The target is a discoidin domain-containing protein from Pedobacter, and the sequence used may represent just one of its domains.

Target sequence: MKAQKGTLYTNFPESFENAPAGEAGYGKQNLELKSGSWTLYGARIDSFANDKPVTGSSAVRMLGNNTKECYLRMNFDVPDGASKVTFWYSSYATKADKSSKFRLEYSTDNGKSWQQTGEVIEAVSKVKQQATYNLDIKGQVRFRIVKLALGSDKNDPSIANGRLSLDDFAIYKN

Its binding site spanned several loops and strands and was addressed by a 75-residue minibinder.

Starting binder sequence: MTEEEMERLRKALEEALRDRPANIYVDPDANGEGVVIEVYDLETGKFVELRFRAEDAPEFNADDVVRRIRERLDR

Structure prediction before any mutation:
Amino acid sequence: MKAQKGTLYTNFPESFENAPAGEAGYGKQNLELKSGSWTLYGARIDSFANDKPVTGSSAVRMLGNNTKECYLRMNFDVPDGASKVTFWYSSYATKADKSSKFRLEYSTDNGKSWQQTGEVIEAVSKVKQQATYNLDIKGQVRFRIVKLALGSDKNDPSIANGRLSLDDFAIYKN
Amino acid sequence: MTEEEMERLRKALEEALRDRPANIYVDPDANGEGVVIEVYDLETGKFVELRFRAEDAPEFNADDVVRRIRERLDR
């Protein structure tokens, strides 16, 4: 019997609560979270006052001024496709952080290749907003959020590429 | 630490570290009682995080903080 279309996958939303402390910083790291294994590159799970999690005590903070794409990536597939993805995002909640841009990508070949779904989003608001993607992906799938490598305002003051805040990543079956 | 004090600290660090392209952030910690300084060197990818109690921040010597940051970045 096929799983009910539109239902939330077990162990989602991923609320990013098993924060690694310490020395990794914004370097590439693999984390075992409630939903499964994720790789963070140019991203941390943290609980500063201005991370302002939607649920729980922590959220993802992504590096400002990045000149290489940074990402928050599933290392596993969900088996019954995806009819919807949601997550919360904002510009980082300090006045000085400029906007940034990100996109959602998915892979149907176990992470070997990735394709964008939806448009690039500019994160401007300091208050978390929900992104919603209505999808029709069948079979095994995984996702990643990619922060665009817009460059550094240390090189070009006109660049807006501040920190990005993310929380509560949810996938619904197809 | 007040937002004004944190911004003064951030600006002092920006000036002191202007010889390298780095993100410099001064943020309140989880409960707002302390301060976290993050420095990310955009060329090397090196990262420094220093944490201070709020009562220590108004009296610190920025030169000492800069020295500690440089030691960590140059390791």

The site offered aromatic and aliphatic surfaces at Tyr26, Phe48 and Leu63, together with positive charges at Arg44, Arg61 and Arg163. The starting binder met it mainly with three strands. All structures and outcomes below were computed by a predictive model, and none was measured.

## Mutant 1

Compared with the starting design, Y25N/G45E was predicted to be the stronger binder. In strand 3, binder Gly45 had made no lasting contact, whereas Glu45 lay against target Tyr41, hydrogen-bonded to it and formed a salt bridge with Lys68. In strand 1, binder Asn25 kept the tyrosine's contact with target Arg163 and added a hydrogen bond. Either change could have contributed, and this mutant became the current lead.

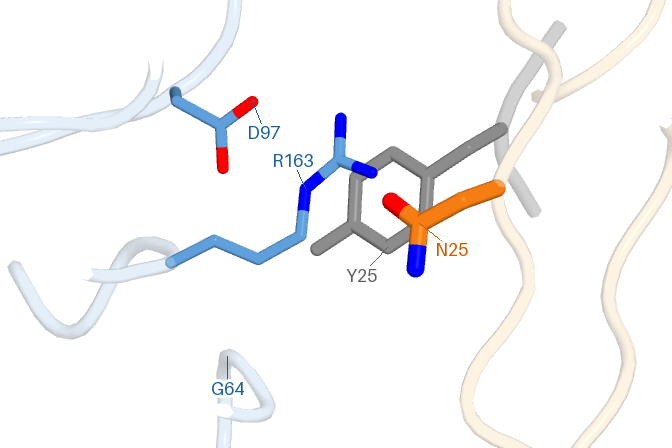
Y25N near target Gly64, Asp97 and Arg163, with the old side chain in gray, the new one in orange and target residues in blue. In every panel, a dashed line is a polar contact in that particular model; the text counts only contacts that most of the models share.

## Mutant 2

E45I/F47E/E49V was predicted to bind much worse than the current lead. All three changes lay in strand 3. Binder Ile45 touched target Tyr26, Tyr41 and Leu63 but could not reproduce the glutamate's polar bonds. Binder Val49 lost a salt bridge to target Arg44, while binder Glu47 gained one at the expense of an aromatic ring. The new contacts apparently did not make up for the old.

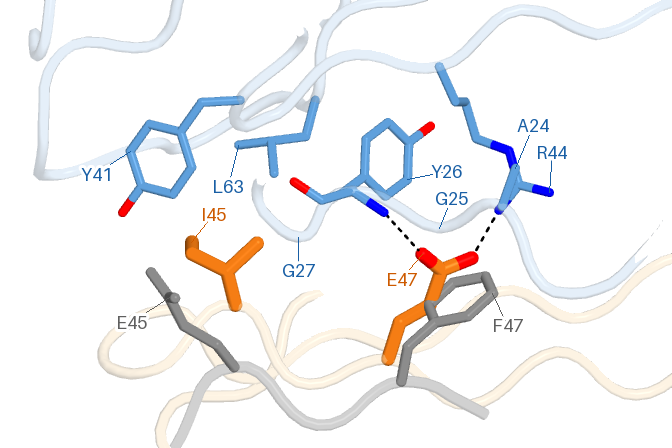
F47E and E45I near target Tyr26, Tyr41, Arg44 and Leu63.

## Mutant 3

With D29S/Y40F/R53P, the binder was expected to hold the target about as firmly. Binder loop residue 29 bonded to target Ala49 backbone to backbone, an interaction that serine preserved. In strand 2, binder Phe40 covered target Tyr26, Gly27 and Leu63 as tyrosine had, suggesting that the hydroxyl was dispensable. Binder position 53 stayed clear of the target.

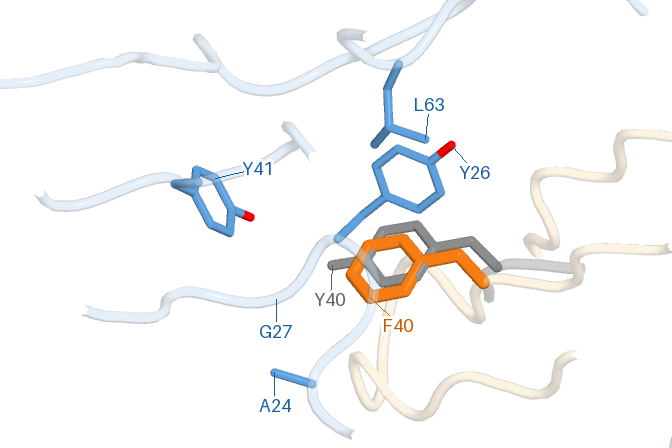
Y40F near target Tyr26, Gly27 and Leu63.

## Mutant 4

The binder with N23W/L42H/F47Q underperformed the current lead in the prediction. Binder Trp23 and His42 both spread across the target loop around Leu63 and Asn65. Binder Gln47, however, traded the ring's contacts with target Tyr26 and Arg44 for hydrogen bonds to the backbone of Ala24 and Tyr26. Losing that ring may have outweighed the added contacts.

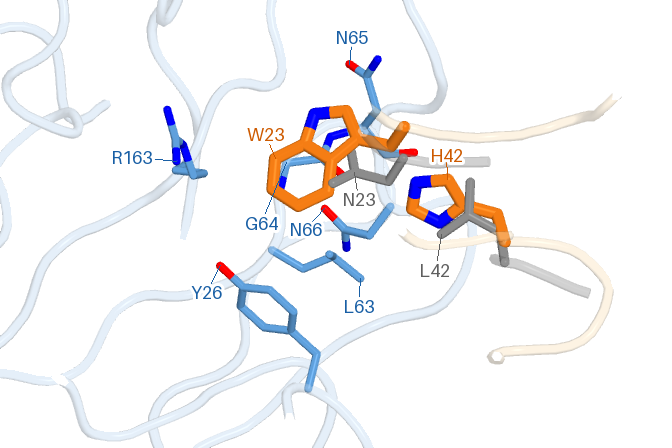
N23W and L42H near target Leu63, Gly64, Asn65 and Asn66.

## Mutant 5

Predicted affinity following E7D/D29Y/E45N was far lower. Binder Asn45, shorter than glutamate and uncharged, no longer engaged target Tyr41 or Lys68. Binder Tyr29 rested against target Phe48 but lost the backbone bond to Ala49. Both losses were plausible causes, whereas binder position 7 had only grazed target Ala96.

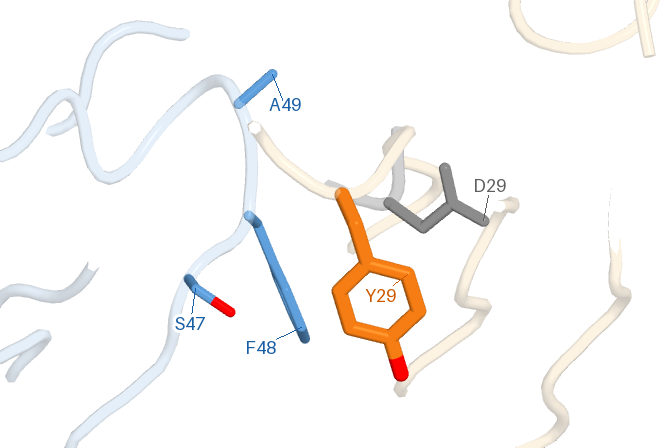
D29Y near target Ser47, Phe48 and Ala49.

## Mutant 6

A22L/N23V/Y40F was modelled as a better binder than the current lead. In strand 1, binder Val23 gave up a hydrogen bond to the backbone of target Gly64 but stayed against Leu63, which binder Phe40 also touched. Binder residue 22 still only brushed target Lys154, and binder Phe47 gained contact with target Ala24. Less polar surroundings may have suited Leu63, although no single change could be credited. This mutant became the current lead.

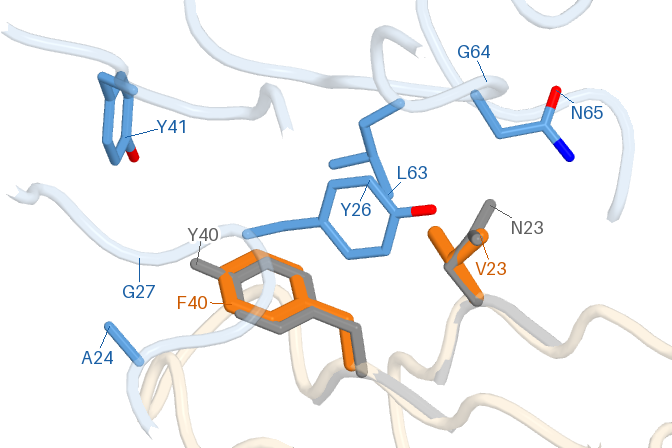
Y40F and N23V near target Tyr26, Gly27, Leu63 and Gly64.

## Mutant 7

E4D/N25Y/P58G was predicted to be about as good a binder as the current lead. Binder Asp4 formed a salt bridge with target Lys95, and the restored Tyr25 touched target Arg163 and bonded to the Gly64 backbone. Binder position 58 was away from the interface. This tolerance of tyrosine hinted that Glu45 had mattered more in mutant 1.

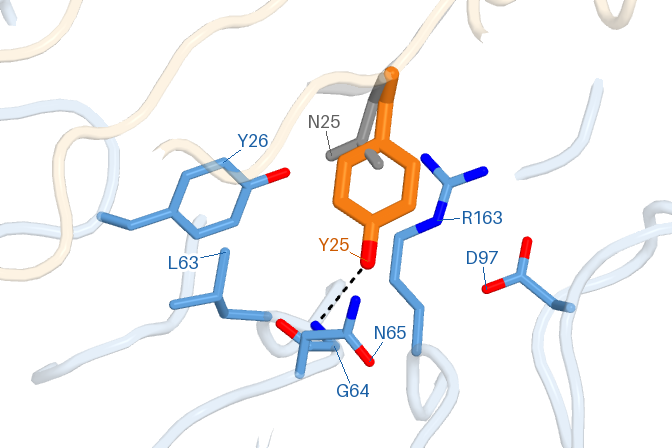
N25Y near target Gly64 and Arg163.

## Mutant 8

P28R/E45I/E49Q was expected to bind far worse. Binder Arg28 lost the proline's close fit against target Ala49, Ile45 lost the bonds to target Tyr41 and Lys68, and Gln49 lost the salt bridge to target Arg44. Removing two acids and adding an arginine probably suited this positively charged surface poorly.

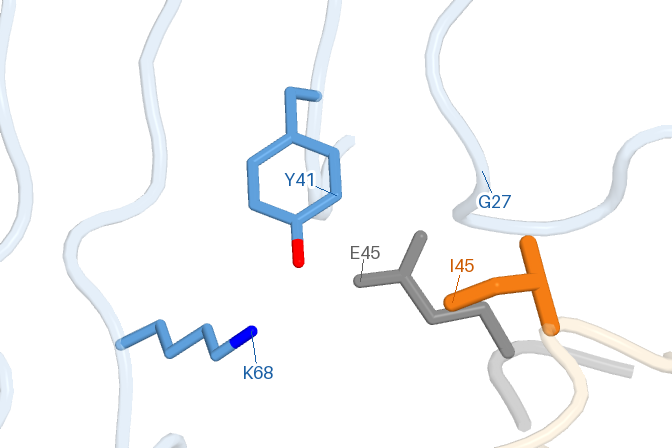
E45I near target Gly27, Tyr41 and Lys68.

## Mutant 9

With D29N/L42V, the modelled binder held the target about as firmly. Binder Asn29 retained the backbone bond to target Ala49, and binder loop residue 42 made only glancing contacts as either leucine or valine.

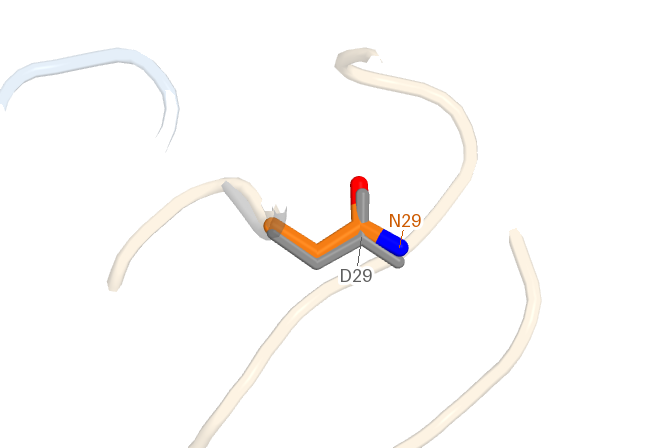
D29N, with no target residue close enough to be drawn.

## Mutant 10

The binder with E7I/L17N roughly matched the current lead in predicted strength. In helix 1, binder Ile7 settled against target Ala96, while Asn17 lost a faint contact with target Lys154. Both positions appeared peripheral.

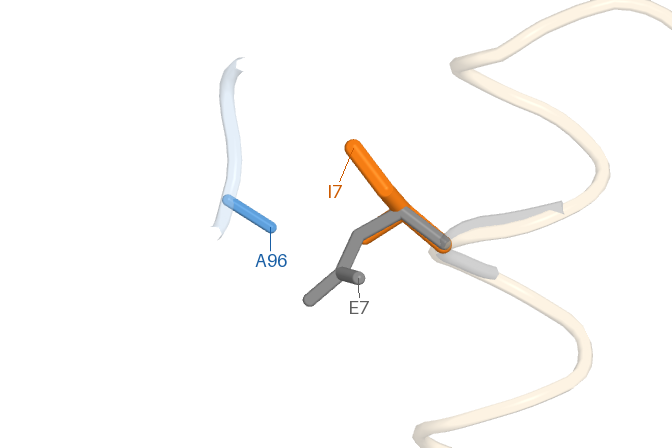
E7I near target Ala96.

## Mutant 11

Computed affinity following V23L/E38I/F40Y was lower. In strand 2, binder Glu38 had hydrogen-bonded to target Tyr26 and formed salt bridges with Arg44 and Arg61, but Ile38 kept only the contact with Phe48. Binder Leu23 and Tyr40 both still reached target Leu63, so the missing carboxylate was the likeliest cause.

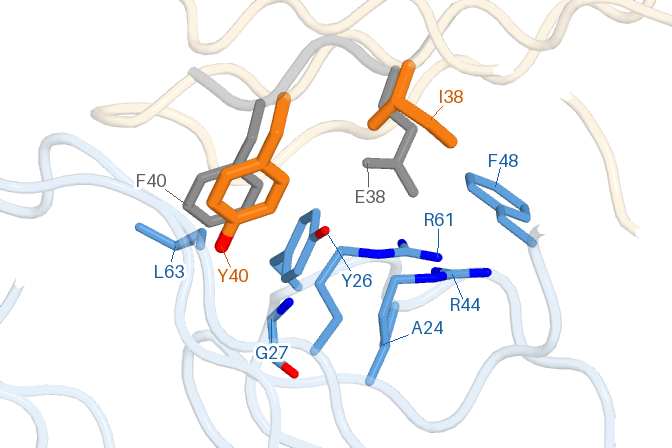
E38I and F40Y near target Tyr26, Arg44, Phe48, Arg61 and Leu63.

## Mutant 12

A30T/F40V/R51N was modelled as about equal to the current lead. Binder Val40 lost target Gly27 but kept Tyr26 and Leu63, while binder Thr30 added hydrogen bonds to target Ser47. Binder Asn51 lost only a slight touch on target Phe48. Position 40 thus did not strictly need a ring, though Thr30 may have offset a loss.

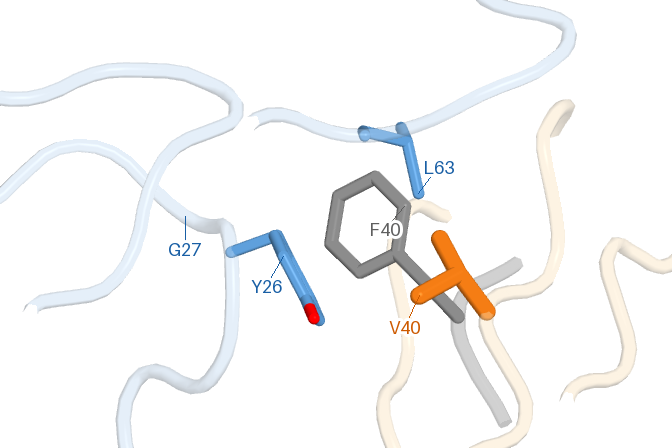
F40V near target Tyr26, Gly27 and Leu63.

## Mutant 13

E7D/G34F was probably as good a binder as the current lead, by the model's estimate. Binder Asp7 still only skimmed target Ala96, and binder position 34 made no lasting target contact even as a bulky phenylalanine.

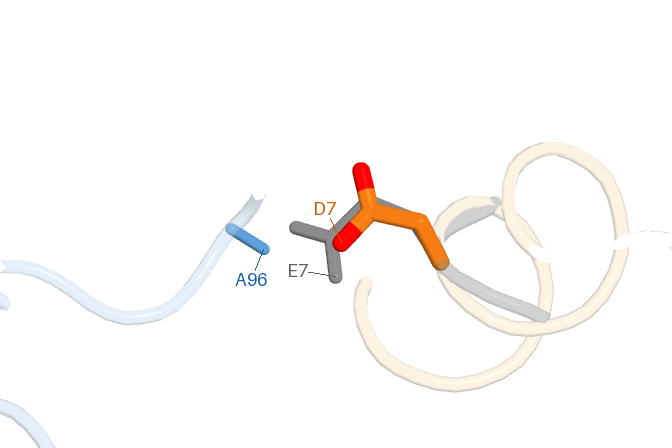
E7D near target Ala96.

## Mutant 14

E4I/R18K was predicted to bind about as well. Binder Ile4 lost a marginal contact with target Lys95, and Lys18 lost a backbone hydrogen bond involving target Lys154. Neither interaction seemed essential.

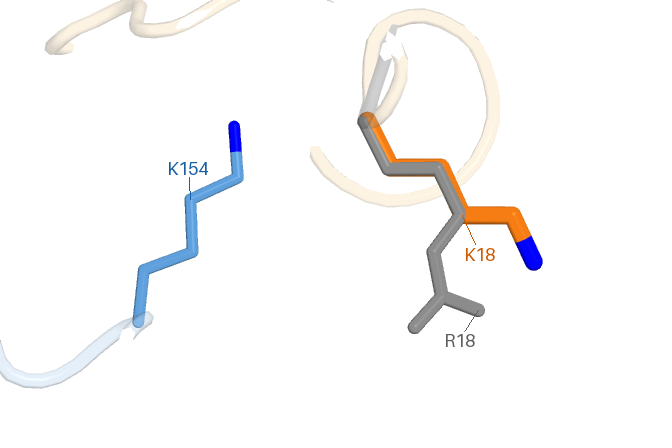
R18K near target Lys154.

## Mutant 15

With E7Q/V23A/F40D, the binder was predicted to hold the target less firmly. Binder Gln7 touched target Ala96, and Ala23 still reached target Leu63. Binder Asp40 bonded to the backbone of target Tyr26 but left Gly27 and Leu63. A small, charged side chain was probably a poor partner for this nonpolar patch.

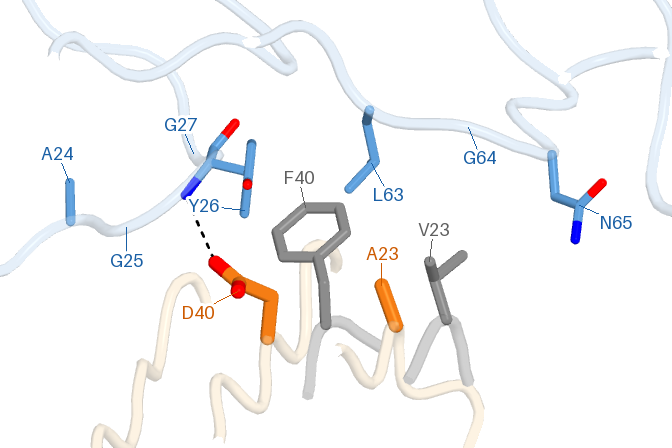
F40D and V23A near target Tyr26, Gly27 and Leu63.

## Mutant 16

The binder with E4D/R20K/D29G approximately matched the current lead in the model. Binder Asp4 again paired with target Lys95. Binder Lys20 and Gly29 preserved the backbone bonds with target Lys154 and Ala49, respectively, so the original side chains appeared unnecessary.

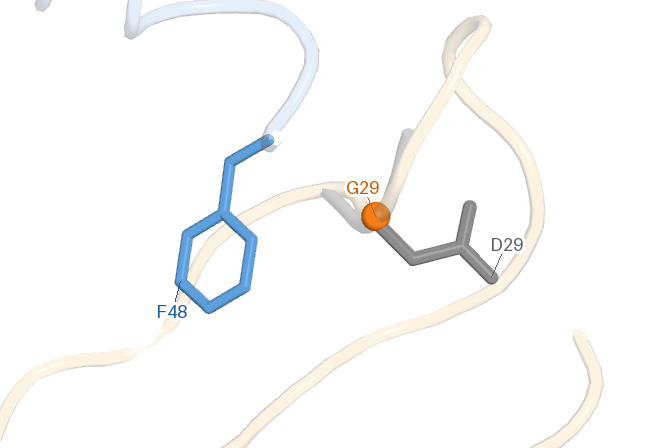
D29G near target Phe48.

## Mutant 17

Predicted affinity following R20I/P28M/F40L was much lower. Binder Ile20 lost target Lys154, Met28 lost target Ala49, and Leu40 shifted from target Tyr26 and Gly27 to Tyr41 while keeping Leu63. The bonds from binder Asp29 to target Ala49 and from binder Glu45 to target Tyr41 also disappeared. The rigid proline may have held the strand edge in place, although its effect was not isolated.

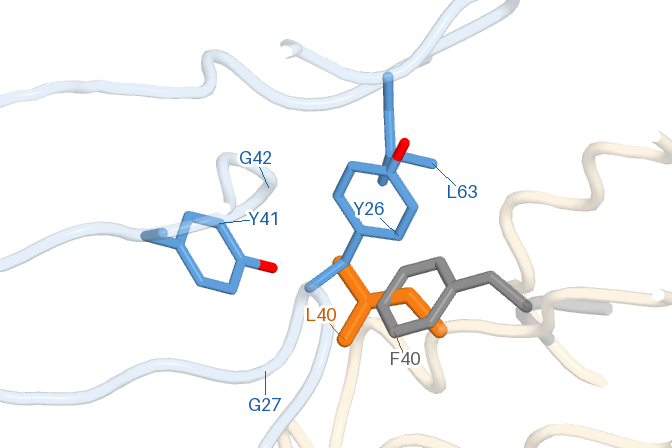
F40L near target Tyr26, Gly27, Tyr41 and Leu63.

## The final design

The best design was mutant 6, which carried A22L/N23V/Y25N/Y40F/G45E relative to the start. It was predicted to bind better than the starting design, with a confidently modelled interface.

Final binder sequence: MTEEEMERLRKALEEALRDRPLVINVDPDANGEGVVIEVFDLETEKFVELRFRAEDAPEFNADDVVRRIRERLDR

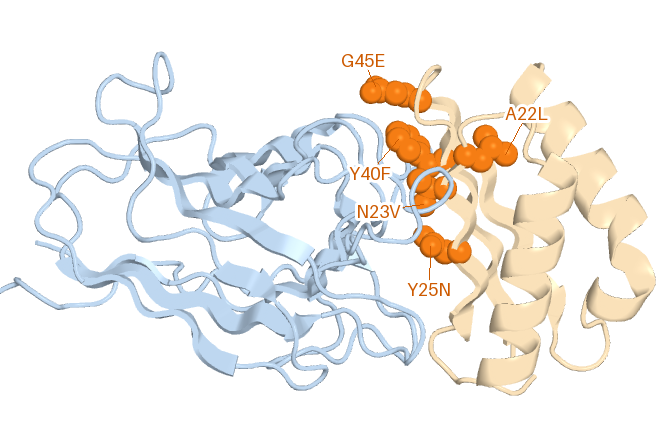
The final complex, with the target in pale blue, the binder in pale orange and side chains that differ from the start as orange spheres.

Because the changes came in groups, the role of each position remained an inference. The predictions favored glutamate at binder position 38, facing target Tyr26, Arg44 and Arg61, and at position 45, facing target Tyr41 and Lys68. They also favored keeping binder Glu49 beside target Arg44 and binder Phe47 against the target loop from Ala24 to Tyr26. Binder position 40 did best with an uncharged side chain spanning target Tyr26 and Leu63, with a small nonpolar valine nearby at 23. Binder Pro28 and the backbone of residue 29 secured target Ala49, while the contacts of helix 1 tolerated variation.

The predictions argued against removing those glutamates, replacing Pro28, or placing a polar residue at 47, aspartate at 40 or tyrosine at 29. Extra contacts elsewhere did not rescue the mutants that carried such changes.